Nanobody edits against a heavy metal transport protein

A helix lying beside the edge of a β-sheet asks a binder to do two kinds of chemistry at once. It must cover exposed leucine and tryptophan side chains, and it must replace the water around an arginine, several glutamines and a run of backbone groups with hydrogen bonds of its own. The target here is a heavy metal transport/detoxification protein from Aquificaceae, and the binder is a nanobody. All structures and binding outcomes below come from computational prediction, not from measurement.

Target sequence: MREIRLKVEGMTCQHCVQRVRTALLQVEGVSWVDVNLEEGTVTVKVEDNVPLESLREAIESYNYRVAGEV

Starting nanobody: QVQLVESGGGLVQAGGSLRLSCAASGSTDTLISEGWYRQAPGKERELVAAINLLRTSTYYADSVKGRFTISRDNAKNTVYLQMNSLKPEDTAVYYCAAQSISGFDFYWGQGTQVTVSS

Modelled complex:
Amino acid sequence: MREIRLKVEGMTCQHCVQRVRTALLQVEGVSWVDVNLEEGTVTVKVEDNVPLESLREAIESYNYRVAGEV
Amino acid sequence: QVQLVESGGGLVQAGGSLRLSCAASGSTDTLISEGWYRQAPGKERELVAAINLLRTSTYYADSVKGRFTISRDNAKNTVYLQMNSLKPEDTAVYYCAAQSISGFDFYWGQGTQVTVSS
């Protein structure tokens, strides 16, 4: 189990928080999601065997951009 | 809206056990995750355990693995934290937190004090 913090561009409103949070919680192995809209960051508690690409794909499916891990 | 009420805190000797409860009321069918944070005096609040209600995944902080168990009774809309083999370092105010599909921020309980004496 690890913590991943991602910088995510394109999240401009509270509805973005709802989309990202729900999308990530539907990824197998994700246990907890904390979206900070002001910082543009998403913190995920996730099993070690879940690839970062799975998280990226969930987020970017809504036309947000994962700029990197922070 | 969701309201969270914690109970079950108290004073216990090291090595002892407590079970915390977090009863949810309101629009509880919208909940997608629940968890327990704790905050000791002079320290930052930390996530101790969490459960993803959309999947079966659980999280435990390394400091509590093997000693704490999170579980949920869906019929009662209540999440539990079973705390075994308690240590003085576990002394903190424990807060229940939840997220709903439609909410923006976490919902928080009022906190329950856990004090572990040596």

Numbering is sequential along each chain and follows no antibody scheme. In the starting model, the binder's CDR3 lies against the target helix around Arg21, while CDR1 and CDR2 meet near target Leu25. Several binder residues, including framework Tyr37 and Leu47, surround target Trp32. Each step is made on the running best and compared with it.

Step 1 pairs Glu34→Phe in CDR1 with Ser102→His in CDR3. Glu34 only grazes target Trp32, and Ser102 makes a backbone hydrogen bond to target Gln18. Predicted affinity is essentially unchanged, and the starting design stays. Phe34 also just grazes Trp32, and His102 keeps the backbone bond, which any of several side chains could presumably support. Binder Gln99 gains contact with Trp32 without evident benefit.

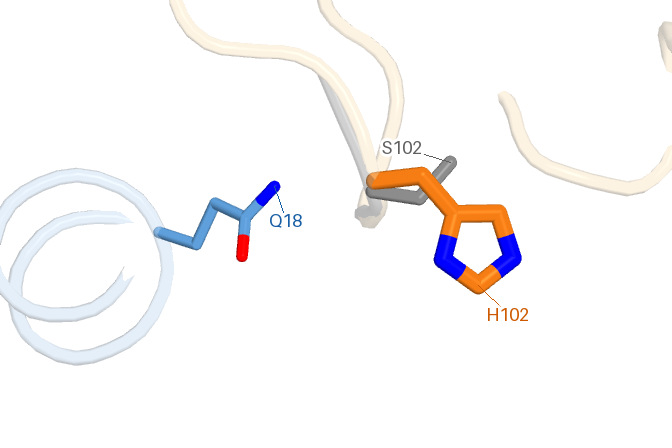
Ser102→His beside target Gln18, with the old side chain in gray, the new one in orange and the target in blue. Only one of the repeated predictions is pictured each time, with dashes for its possible hydrogen bonds; the discussion ignores those that don't recur across predictions.

Step 2 is Ile51→Leu in CDR2, where the isoleucine has only marginal contact with target Ser31. The modelled interface neither improves nor deteriorates, so the edit is not kept. Leucine is equally remote from Ser31, and exchanging these isomers probably changes little that the target encounters.

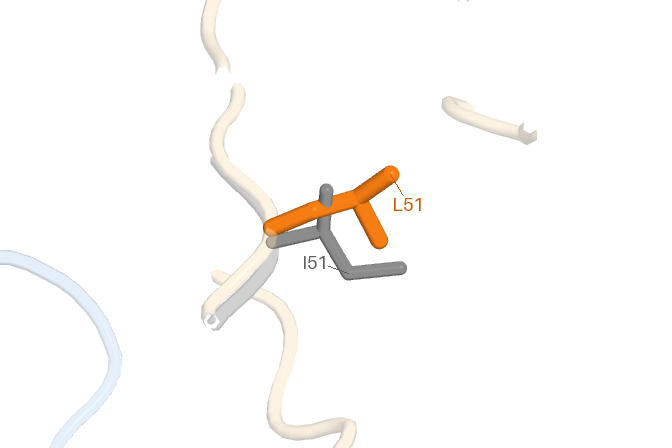
Ile51→Leu, with no target residue near enough to be drawn.

Step 3 makes Ile32→Arg in CDR1. The isoleucine rests against target Arg21 and Leu25. Predicted affinity decreases sharply, and Ile32 stays. Arg32 hardly reaches Leu25, while binder Asn52 and Ser57 lose their packing against target Leu25 and Ser31, respectively. A positive charge so close to target Arg21 is a likely cause, and the disturbance seems to spread into CDR2.

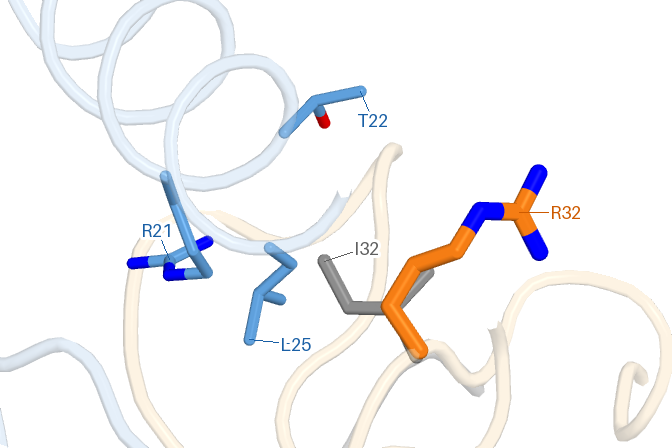
Ile32→Arg with target Arg21, Thr22 and Leu25.

Step 4 is Ser100→Gly, at a CDR3 residue whose backbone hydrogen-bonds to target Arg21. The edit is predicted to weaken binding greatly and is dropped. The nanobody can no longer be placed reliably, so there are no new contacts to read. Glycine retains the bonding groups, but its flexibility may loosen the loop that presents them.

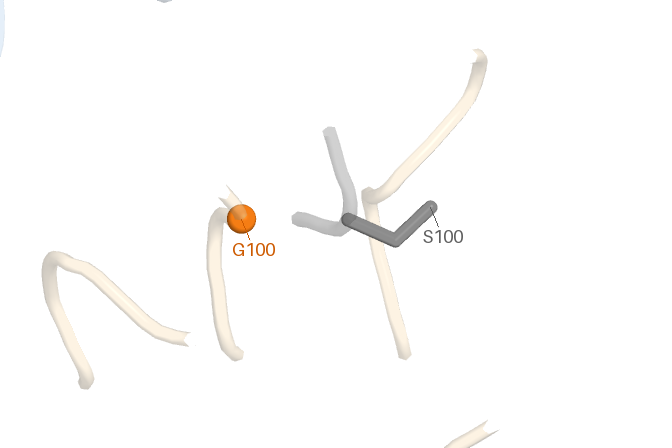
Ser100→Gly, with no target residue within drawing distance.

Step 5 makes Phe106→Asn in CDR3, replacing a ring that lies against target Trp32 and Asp34. The modelled interface improves, and this becomes the running best. Asn106 only brushes those residues, and the gains appear elsewhere. Binder Ser33 now contacts target Leu25 and hydrogen-bonds to the backbone of target Ser31, and binder Ser57 shifts its packing from Ser31 to target Gly29. Some contacts go, including the bond from binder Arg55 to the target Gln26 backbone. Removing the bulky ring may let the nanobody settle differently along the strand.

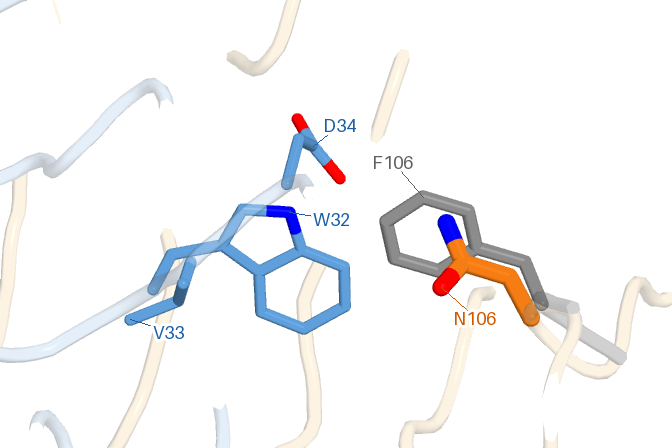
Phe106→Asn with target Trp32, Val33 and Asp34.

Step 6 combines Ser33→Arg and Arg55→Tyr. Ser33 sits against target Leu25 and Trp32 while bonding to the Ser31 backbone. Arg55, in CDR2, touches target Gln26 and forms a salt bridge with Glu28. The pair is expected to hurt badly and is discarded. No dependable bound arrangement emerges. Arginine may be too large for the serine's space, and tyrosine cannot make the salt bridge, but the two effects cannot be separated.

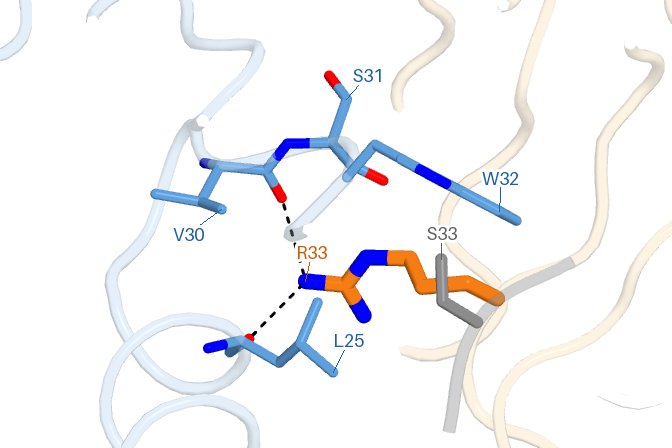
Ser33→Arg with target Leu25, Val30, Ser31 and Trp32.

Step 7 brings Glu34→Asp and Ser57→Ala. Glu34 is at the fringe of target Trp32, while Ser57 in CDR2 hydrogen-bonds to the target Gly29 backbone and, through its own backbone, to Ser31. Predicted affinity is much lower, and neither edit is kept. Ala57 touches target Gly29, Ser31 and Glu47 but makes neither bond, and binder Ser33 and Asn52 lose their packing on target Leu25. The missing hydroxyl is a plausible cause, although the shorter acid at position 34 could also matter.

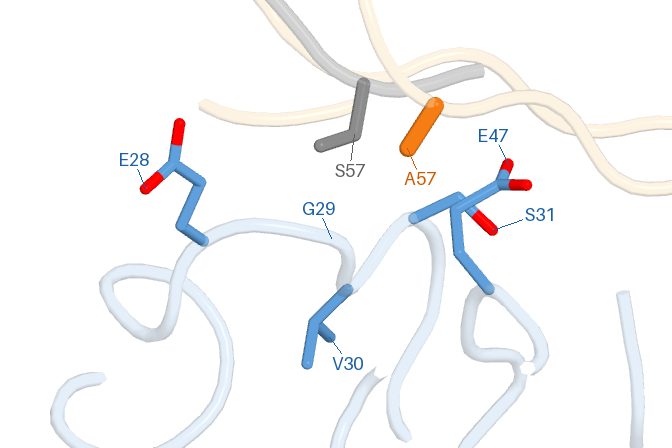
Ser57→Ala with target Glu28, Gly29, Val30, Ser31 and Glu47.

Step 8 changes CDR3 with Gly103→Asn and Asn106→Ile. Gly103 bonds through its backbone to target Arg21, and Asn106 lightly touches target Trp32 and Asp34. The modelled interface deteriorates, so the running best stands. Asn103 keeps the bond, Ile106 packs against Trp32, and further contacts appear elsewhere, none of which explains the decline. Hydrophobic bulk at 106 may be unfavorable, as step 5 suggests, or asparagine may strain the loop at 103.

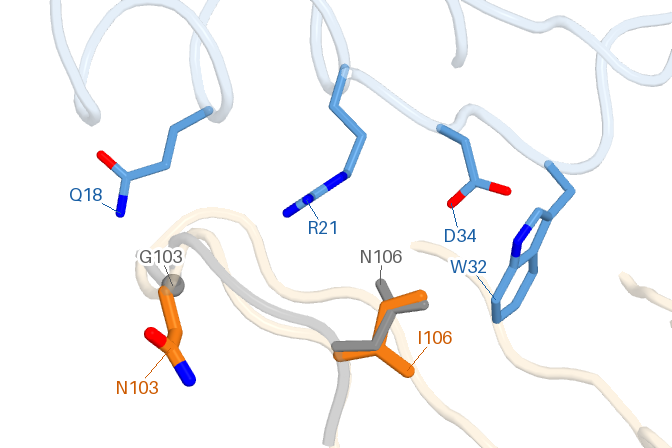
Gly103→Asn and Asn106→Ile with target Gln18, Arg21, Trp32 and Asp34.

Step 9 pairs Asn52→Ser with Ser102→Gly. Asn52 lies against target Leu25 and hydrogen-bonds to the backbones of both Leu25 and Val30. Ser102 has its backbone bond to target Gln18. Predicted affinity decreases steeply, and both edits are set aside. Ser52 loses both bonds and scarcely reaches target Val30 and Ser31, whereas Gly102 bonds to Gln18 and also to target Thr22. Serine is probably too short to replace the bridging amide, though a looser CDR3 may contribute.

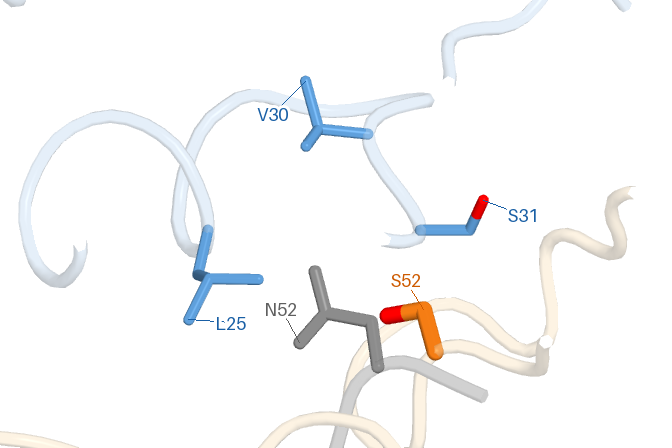
Asn52→Ser with target Leu25, Val30 and Ser31.

Step 10 introduces Ile101→Ser and Gly103→Ser. Ile101 leans on target Thr22, and Gly103 offers its backbone to target Arg21. Predicted affinity is higher, and both serines enter the running best. Ser101 has only faint contact with target Gln18 and Thr22, and Ser103 preserves the Arg21 bond. Binder Ile32, Ala50 and Leu54 gain packing on target Arg21, Ser31 and Gln26, respectively. Less bulk at 101 or less flexibility at 103 could improve the seating, but neither edit is tested alone.

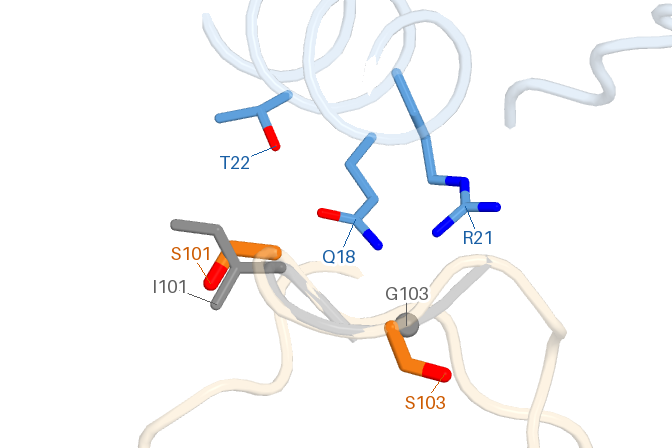
Ile101→Ser and Gly103→Ser with target Gln18, Arg21 and Thr22.

Step 11 makes Ile51→Val and Leu54→Phe in CDR2. Ile51 is still peripheral to target Ser31, while Leu54 covers target Leu25 and Gln26. Together the edits are predicted to weaken binding, and they are left behind. Val51 remains peripheral, Phe54 extends its reach to target Thr22, and binder Ala50 loses its packing on Ser31. The larger ring may nudge CDR2 off the strand, or valine may support the loop less well.

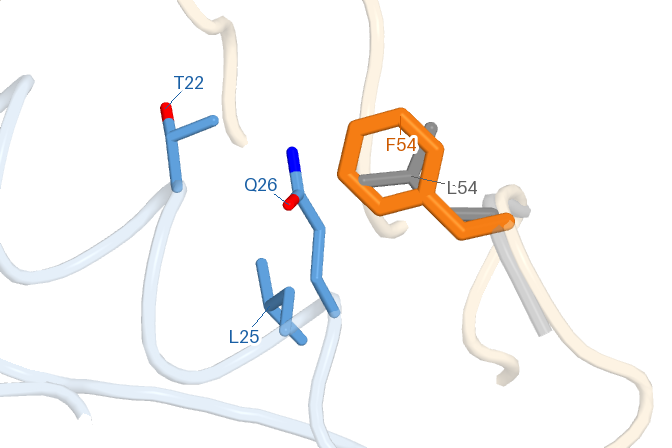
Leu54→Phe with target Thr22, Leu25 and Gln26.

Step 12 is Ala50→Gly with Asn106→Ser. Ala50 in CDR2 contacts target Ser31 and Trp32, and Asn106 skims target Arg21, Trp32 and Asp34. Predicted affinity stays about level, leaving the running best as it is. Gly50 hardly meets Trp32, Ser106 has no persistent target contact, and binder Ser33 loses its bond to Ser31. Binder Asn52 gains packing on Ser31, but the contacts do not clearly explain why the losses cost so little.

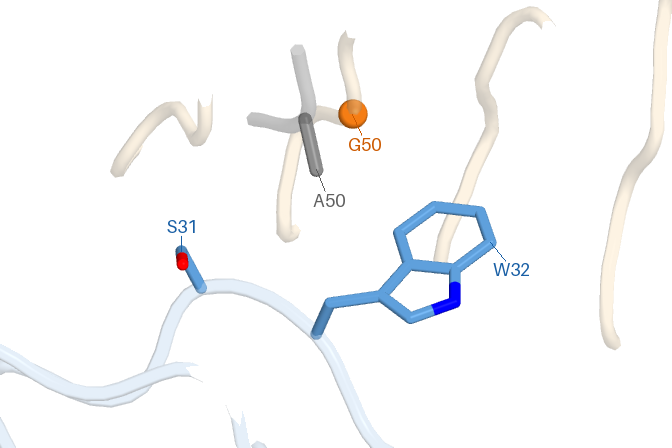
Ala50→Gly with target Ser31 and Trp32.

Step 13 combines Ser33→Ala and Ser102→Asp. Ser33 touches target Leu25 and Trp32 and bonds to the Ser31 backbone, while Ser102 by now only brushes target Gln18. The pair is expected neither to help nor to hurt, and is not carried forward. Ala33 keeps the packing without the hydrogen bond, and Asp102 makes a backbone bond to Gln18. Small size may matter more than the hydroxyl at 33, unless the two edits offset each other.

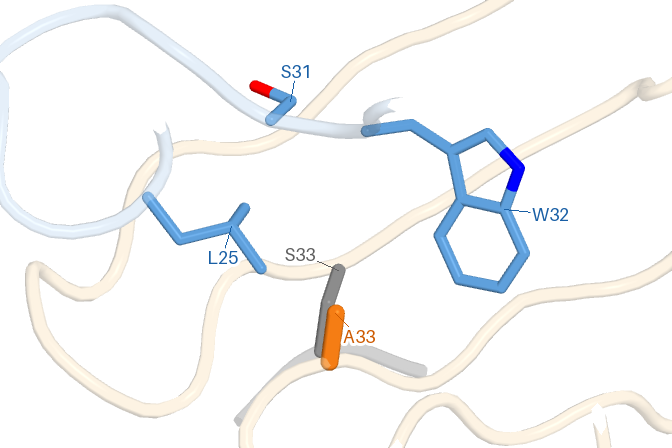
Ser33→Ala with target Leu25, Ser31 and Trp32.

Step 14 makes Ile32→Glu and Phe104→Ser. Ile32 lies against target Arg21, Thr22 and Leu25. Phe104 in CDR3 covers target Gln14, Val17 and Leu37, with a backbone bond to Arg21. Predicted affinity increases, and the pair joins the running best. Glu32 touches and hydrogen-bonds to Thr22. Ser104 gives up Leu37, keeps the other contacts and adds a hydrogen bond to Gln14. Polar partners appear to suit this face of the helix, though either edit could carry the gain. An acid near target Arg21 would also fit the poor result for arginine in step 3, but no salt bridge is seen.

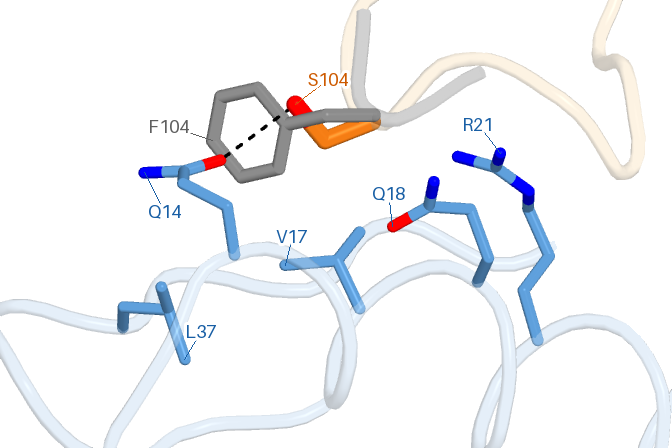
Phe104→Ser with target Gln14, Val17, Gln18, Arg21 and Leu37.

Step 15 is Ser100→Ala with Ser103→Ala, at residues that both bond to target Arg21 through the backbone. The modelled interface holds steady, and the serines stay. Both alanines keep those bonds, so the hydroxyls seem dispensable. Set beside step 4, this suggests that position 100 benefits from even a minimal side chain to restrain its backbone.

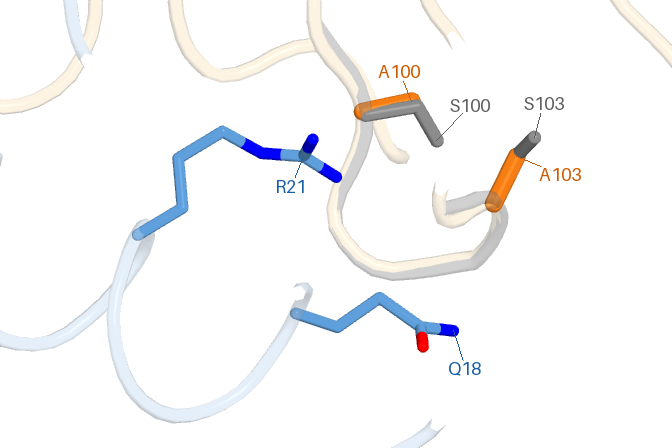
Ser100→Ala and Ser103→Ala with target Gln18 and Arg21.

Step 16 pairs Thr58→Asp in CDR2 with Gln99→Val in CDR3. Thr58 makes a backbone bond to target Ser31. Gln99 lies against target Arg21 and Trp32 and hydrogen-bonds to the Val33 backbone. Predicted affinity is far lower, and the edits are dropped. Asp58 keeps its bond, while Val99 keeps the packing but loses the bond to Val33. Loss of the amide is the likelier cause, although the new charge at 58 cannot be excluded.

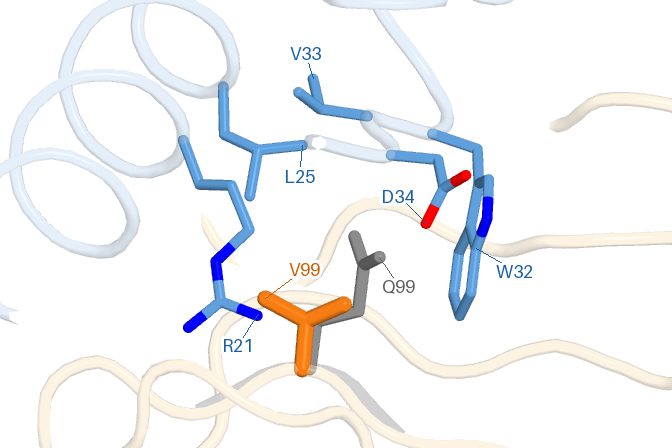
Gln99→Val with target Arg21, Leu25, Trp32, Val33 and Asp34.

The overall best is the design from step 14, which carries Ile32→Glu, Ile101→Ser, Gly103→Ser, Phe104→Ser and Phe106→Asn. Its predicted affinity is far higher than that of the starting nanobody, and its interface is modelled with confidence.

Final sequence: QVQLVESGGGLVQAGGSLRLSCAASGSTDTLESEGWYRQAPGKERELVAAINLLRTSTYYADSVKGRFTISRDNAKNTVYLQMNSLKPEDTAVYYCAAQSSSSSDNYWGQGTQVTVSS

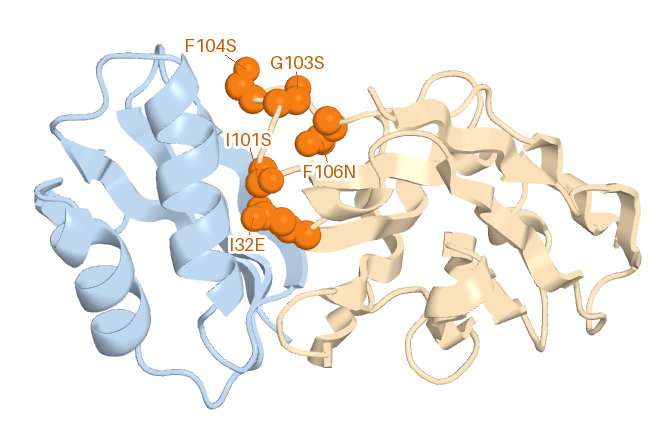
The whole final complex, with the target in pale blue, the binder in pale orange and the side chains that differ from the start as orange spheres.

The predictions favor a binder that hydrogen-bonds to the target's exposed backbone. Amides at binder 52 and 99 reach target Leu25, Val30 and Val33, and a serine at 57 reaches Gly29. Each is replaced only alongside another edit, but every such design has much lower predicted affinity. Around these bonds, binder Tyr37, Leu47 and Ala50 enclose target Trp32, binder Leu54 covers Leu25, and binder Arg55 pairs with Glu28. A small residue at binder 33, serine or alanine, fits against both Leu25 and Trp32.

Along the helix, the predictions favor a CDR3 that holds target Arg21 through the backbone at 100, 103 and 104. Serine or alanine serves at 100 and 103, and the best design has small polar residues at 101, 104 and 106, with glutamate at 32 in CDR1. The clearest things to avoid are arginine at 32 and glycine at 100. Paired edits also argue against large residues at 33 and an aromatic ring at 54. Extra hydrophobic contact is a poor guide at this site, since every predicted gain includes replacing a bulky hydrophobic CDR3 side chain with a smaller polar one.